The target is a bacterial MIP18 family-like domain-containing protein.

Target sequence: MSDEDLVYEVLKECYDPEIPLNVVDLGLIYEVKANTDSVDIKMSVTSPACPSGTVIAGDIQKKLTEAGFPTPKVQIVMEPAWSPQRISEAGRKALGI

Starting antibody Fv, with heavy chain (HC) and light chain (LC) each numbered sequentially: VH: QVQLQESGPGLVKPSETLSLTCTVSGFPLSMYIWHWVRQAPGKGLEWLGVIYYSGLTDYNTPFTSRLTISVDTSKNQFSLKLSSVTAADTAVYYCARQHGSLFDHWGQGTLVTVSS VL: EIVLTQSPDFQSVTPKEKVTITCRASQSVELSLHWYQQKPDQSPKLLIKHVRLLNSGIPSRFSGSGSGTDFTLTINSLEAEDAATYYCQQNRELPPTFGQGTKLEIK

All structures and binding effects described here come from computation rather than measurement.

Problem: What does R to T at LC position 52, in CDR-L2, do to the starting design?

Solution: It is predicted to weaken binding sharply. Arginine forms a salt bridge with target D3 and rests against target L6. Threonine has neither the charge nor the reach, a likely cause, although this variant yields no reliable bound structure.

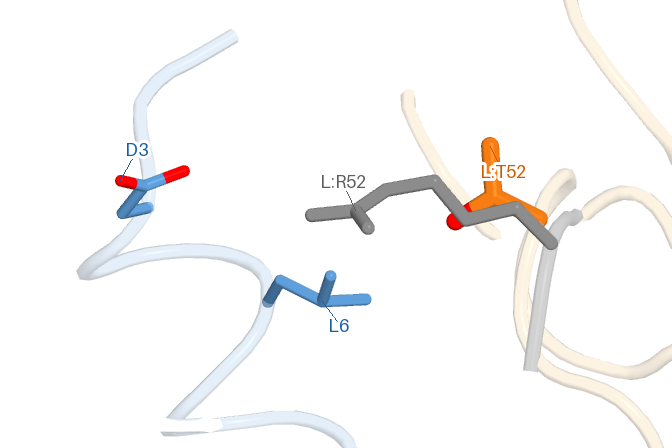
R to T at LC position 52 near target D3 and L6, with the old side chain gray, the new one orange and target residues blue. The close-ups each come from a single predicted structure, whose polar contacts are dashed; some don't hold up in repeat predictions, and the text doesn't count them.

Problem: How does S to N at HC position 54, in CDR-H2, fare?

Solution: Predicted affinity is much lower. Serine lies against target L95 and shares a backbone-to-backbone hydrogen bond with target A94. Such a close approach may leave no room for asparagine, but the new complex is too uncertain to confirm this.

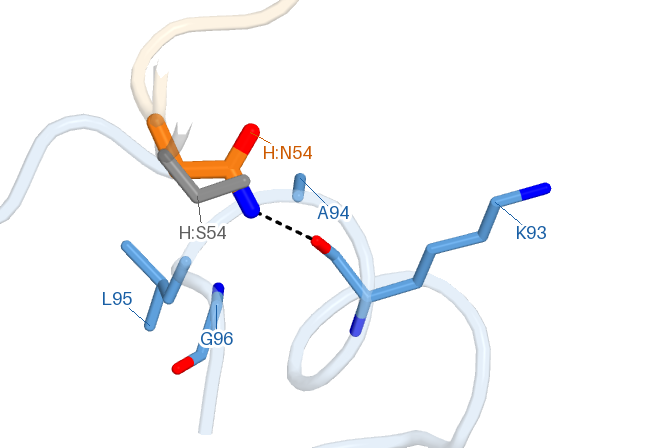
S to N at HC position 54, with target K93, A94, L95 and G96.

Problem: What follows from H to L at HC position 99, in CDR-H3?

Solution: The predicted effect is strongly positive, and this variant becomes the incumbent. Histidine hydrogen bonds to the backbone of target E13 and touches target Y15. Leucine gives up the bond and fits against both residues, while HC Y53 picks up target L21. A nonpolar fit seems more valuable here than a polar group that must shed water to bond.

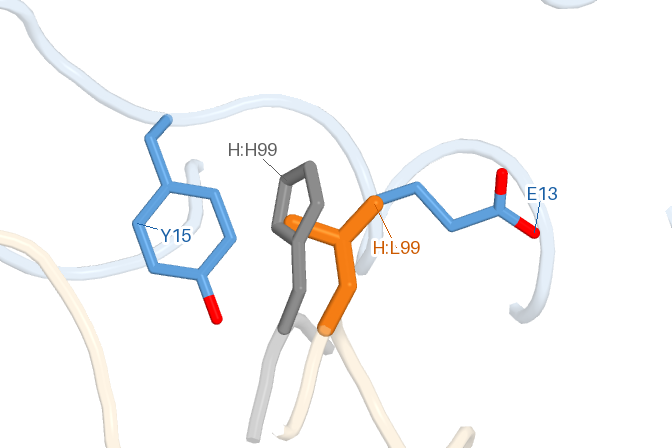
H to L at HC position 99, with target E13 and Y15.

Problem: What about L to F at HC position 99?

Solution: Predicted affinity is far lower, so leucine stays. Phenylalanine still meets target E13 and Y15 and adds K63. HC Y53 and HC L56 gain contacts too, so the contacts alone do not explain the loss. The site may suit a branched aliphatic side chain better than either ring.

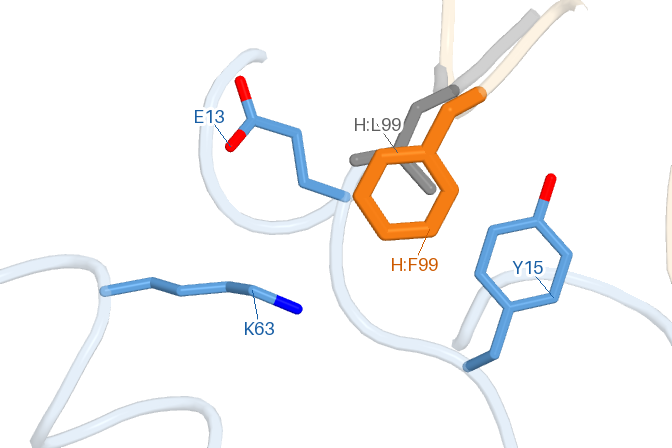
L to F at HC position 99, with target E13, Y15 and K63.

Problem: Does S to T at HC position 101, in CDR-H3, make a difference?

Solution: Predicted binding is essentially unchanged, and the incumbent stands. Both side chains only graze target E9, so the extra methyl group apparently finds little to do.

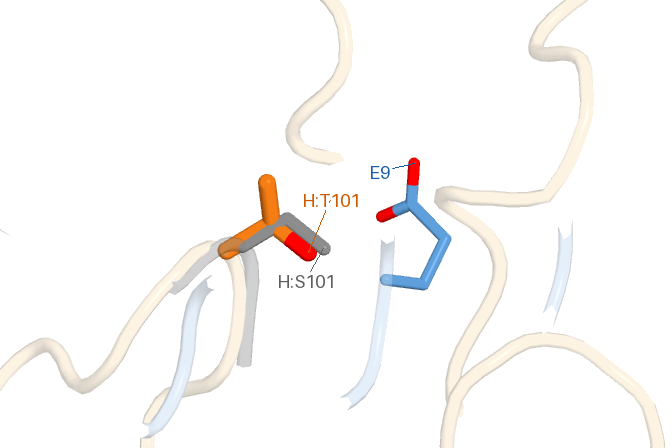
S to T at HC position 101, beside target E9.

Problem: What happens with L to Y at LC position 53, in CDR-L2?

Solution: The substitution is predicted to weaken binding greatly and is dropped. Leucine makes a hydrophobic contact with L6 on a target helix. Tyrosine may be too bulky or too polar for this spot, though its placement cannot be trusted.

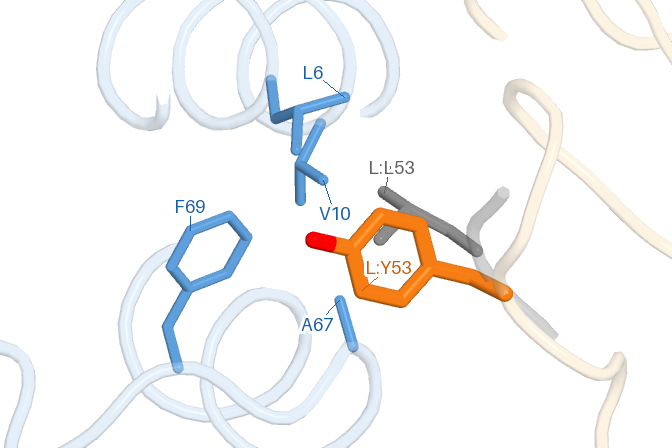
L to Y at LC position 53, with target L6, V10, A67 and F69.

Problem: And L to Q at LC position 53?

Solution: The predicted effect is again strongly negative. Glutamine touches target A67 instead of L6. LC H50 gains contact with target L6 as LC R52 loses it, and HC Y53 trades target L21 for L95. Since glutamine is near leucine in size, polarity is the likelier trouble.

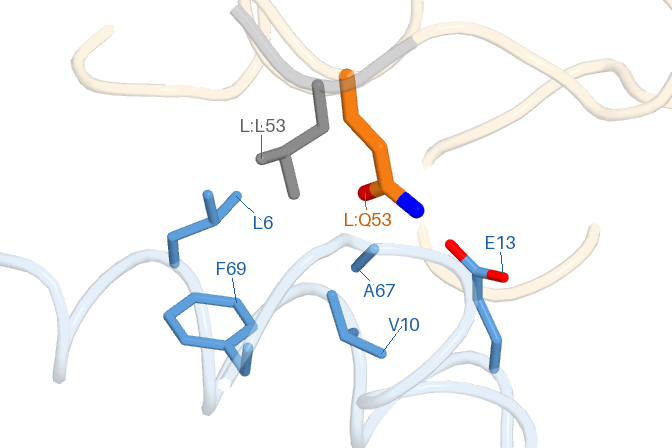
L to Q at LC position 53, with target L6, V10, E13 and A67.

Problem: Where does H to R at LC position 50, in CDR-L2, lead?

Solution: Predicted affinity is much lower, and histidine remains. It sits against target E9 and hydrogen bonds to target E13. Arginine might seem a natural partner for these glutamates, but no dependable binding geometry emerges. Histidine's compact shape may matter more than added charge.

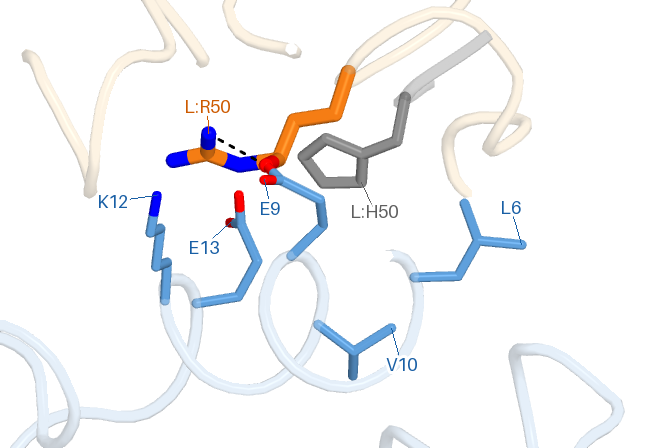
H to R at LC position 50, with target E9, K12 and E13.

Problem: What does S to Y at HC position 101 do?

Solution: It is predicted to strengthen binding, and joins HC L99 in the incumbent. Where serine only brushes target E9, tyrosine lies against target K12 and D25 and hydrogen bonds to the latter. Its ring probably carries the hydroxyl to a partner that neither serine nor threonine can reach.

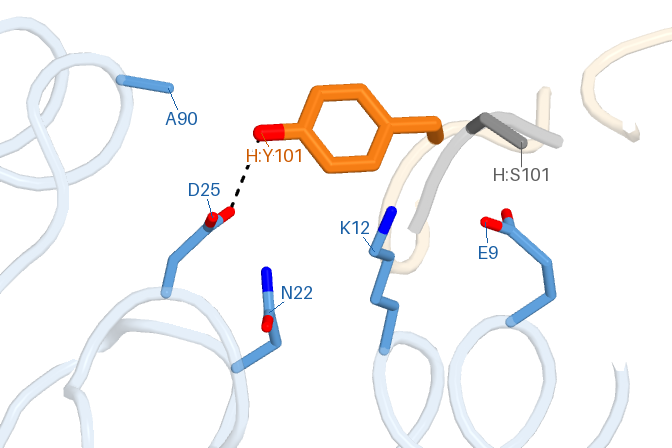
S to Y at HC position 101, with target E9, K12 and D25.

Problem: How does the new incumbent respond to Y to F at HC position 53, in CDR-H2?

Solution: The predicted effect is neutral, so tyrosine stays. In the incumbent it touches target P20, A94 and L95 and hydrogen bonds to the P20 backbone. Phenylalanine loses that bond but keeps the packing and adds target L21, while HC S54 gains a hydrogen bond to the target K93 backbone. The hydroxyl looks dispensable.

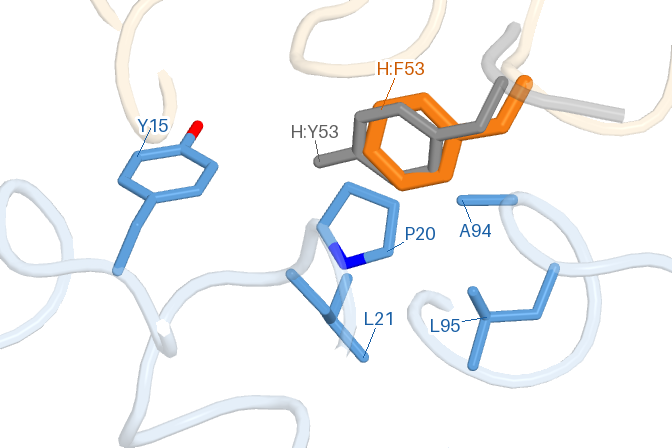
Y to F at HC position 53, with target P20, L21, A94 and L95.

Problem: What comes of L to H at HC position 102, in CDR-H3?

Solution: Predicted affinity hardly moves, and leucine is kept. It rests against target E13, which histidine only skims, and the substitution also costs HC Y101 its packing against target D25. Neither packing contact appears decisive.

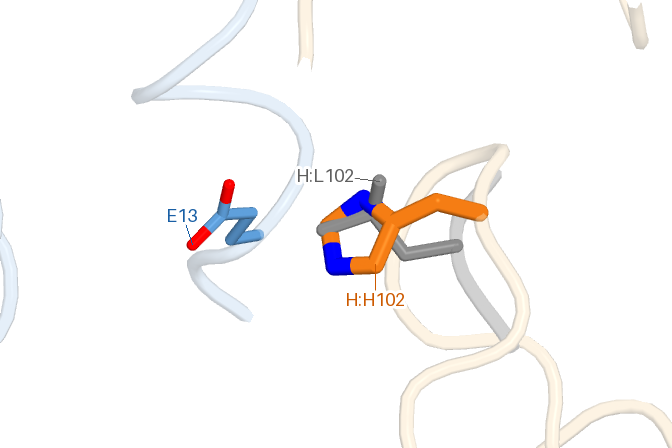
L to H at HC position 102, beside target E13.

Problem: How does L to V at LC position 53 compare with the incumbent?

Solution: The two are about level in predicted binding, and leucine stays. By this round leucine touches both target L6 and A67. Valine does the same, and LC H50 gains target V10. Set beside tyrosine and glutamine, this suggests a preference for modest aliphatic side chains.

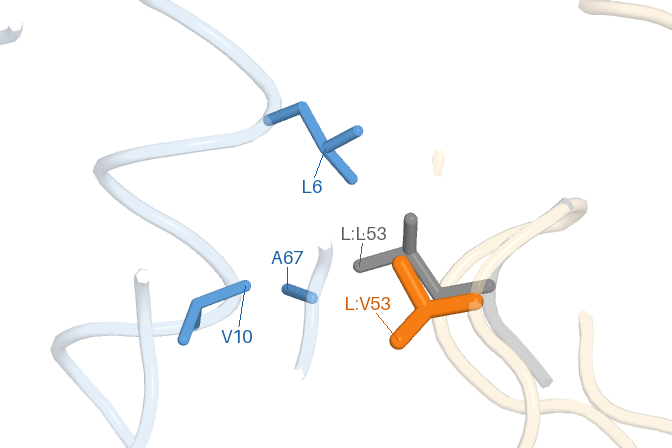
L to V at LC position 53, with target L6, V10 and A67.

Problem: What is the effect of Y to W at HC position 53?

Solution: No real change in binding is predicted, and the incumbent holds. Tryptophan still touches target P20 but loses the hydrogen bond and the contacts with target A94 and L95. Elsewhere, LC E30 gains target M1. A larger ring seems to buy nothing.

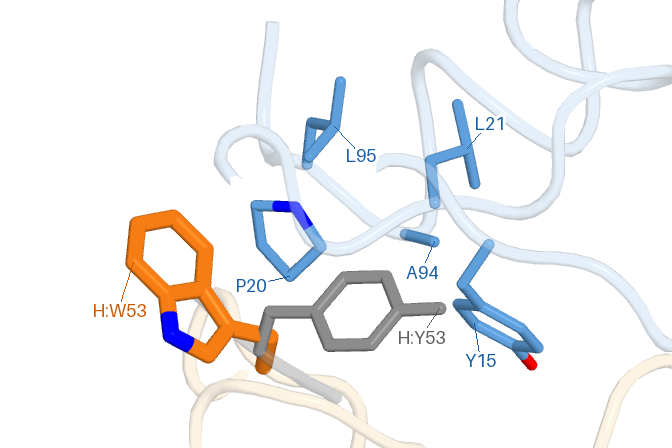
Y to W at HC position 53, with target P20, A94 and L95.

Problem: And Y to L at HC position 53?

Solution: Predicted affinity is again about the same, so leucine is not adopted. It packs against target P20 and A94, and a backbone-to-backbone hydrogen bond with A94 replaces the bond to P20. Contact with target L95 goes, and LC E30 again meets target M1. The position apparently does not need an aromatic residue.

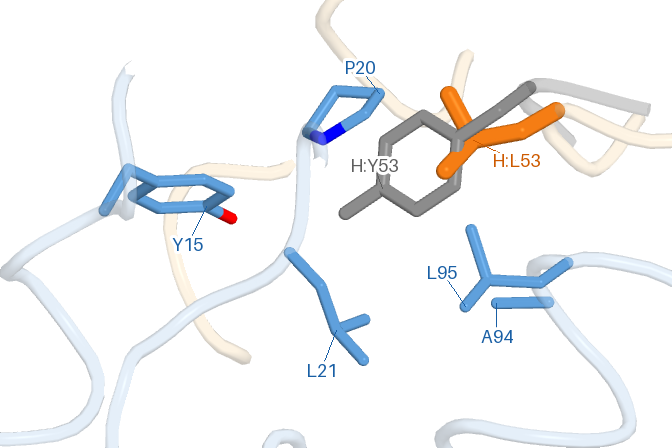
Y to L at HC position 53, with target P20, A94 and L95.

Problem: What does R to G at LC position 52 bring?

Solution: A large negative effect on binding is predicted, and arginine is retained. Glycine has no side chain to pair with target D3 or cover target L6. The resulting structure is uncertain, but together with threonine this result points to arginine as an anchor.

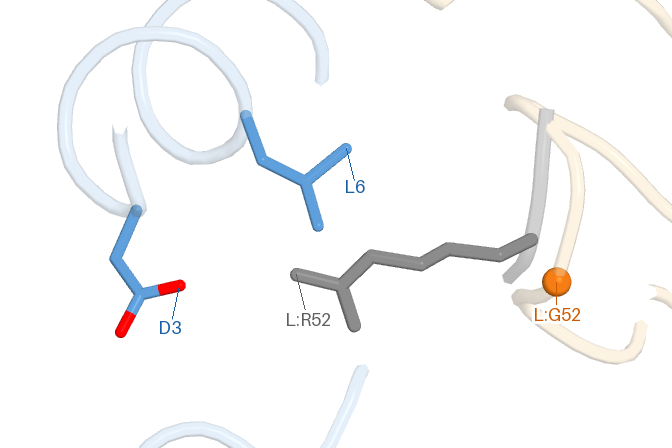
R to G at LC position 52, with target D3 and L6.

Problem: How does Y to P at HC position 53 fare?

Solution: Predicted affinity is higher, and proline enters the incumbent. It keeps contact with target P20 and A94 while losing target L95 and tyrosine's hydrogen bond, so the contacts do not account for the gain. One possibility is that proline holds the loop in a binding-ready shape, restricting the backbone as the other residues cannot.

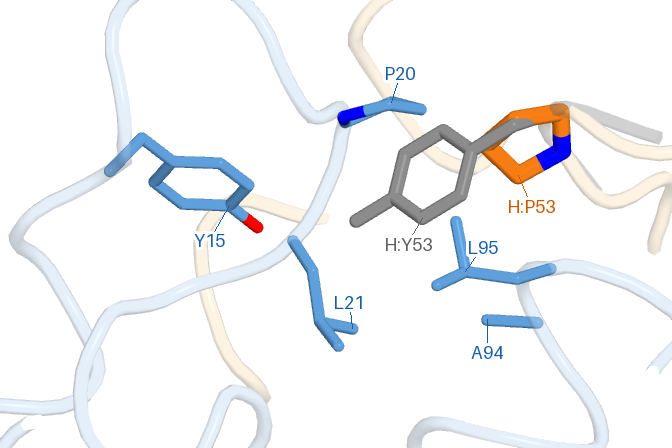
Y to P at HC position 53, with target P20, A94 and L95.

Problem: What happens with P to N at HC position 53?

Solution: The predicted effect is roughly neutral, and proline stays. Asparagine keeps the contact with target A94 and swaps packing against target P20 for a hydrogen bond to its backbone, while HC S54 loses a hydrogen bond to the target A94 backbone. Since asparagine keeps pace, rigidity cannot be the whole explanation. Compactness, which both share, may be what helps.

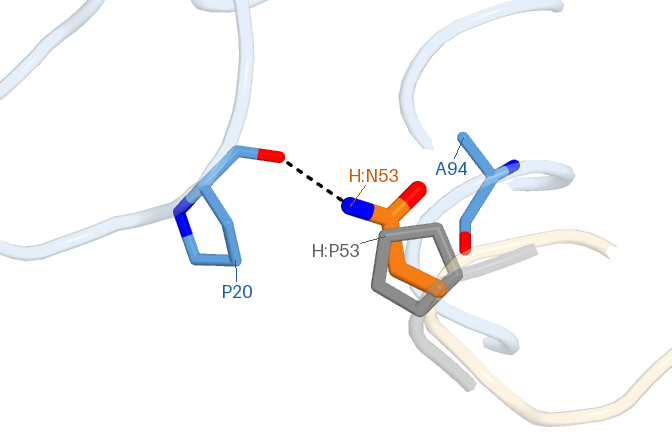
P to N at HC position 53, with target P20 and A94.

The best design overall carries three HC substitutions: H to L at position 99, S to Y at position 101 and Y to P at position 53. Its predicted affinity is far higher than that of the start, and its interface is modelled with confidence.

Final sequence: VH: QVQLQESGPGLVKPSETLSLTCTVSGFPLSMYIWHWVRQAPGKGLEWLGVIYPSGLTDYNTPFTSRLTISVDTSKNQFSLKLSSVTAADTAVYYCARQLGYLFDHWGQGTLVTVSS VL: EIVLTQSPDFQSVTPKEKVTITCRASQSVELSLHWYQQKPDQSPKLLIKHVRLLNSGIPSRFSGSGSGTDFTLTINSLEAEDAATYYCQQNRELPPTFGQGTKLEIK

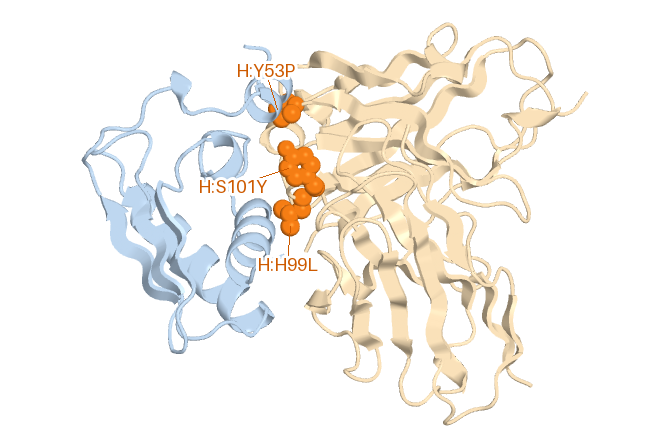
The whole final complex, with the target pale blue, the binder pale orange and side chains that differ from the start as orange spheres.

So what does this target want from a binder? Along its N-terminal helix, the predictions favor well-placed partners for the acidic residues: LC R52 for target D3, and LC H50 for target E9 and E13. LC K49 adds a salt bridge to target E13, though no round tests it. Beside target L6, they favor leucine or valine at LC position 53.

In CDR-H3, the predictions favor aliphatic leucine at HC position 99, against target E13 and Y15, and tyrosine at HC position 101, long enough to reach target K12 and D25. HC position 102 accepts leucine or histidine. Near target P20 and A94, HC position 53 tolerates many side chains but does best with compact proline or asparagine. Its neighbor HC S54 makes a close backbone contact with target A94, and the untested HC D58 pairs with target K93.

The predictions argue against removing the arginine at LC position 52, putting one at LC position 50, or placing tyrosine or glutamine at LC position 53. They likewise disfavor asparagine at HC position 54 and histidine or phenylalanine at HC position 99. Overall, they favor a side chain that fits its site over one that merely adds contacts.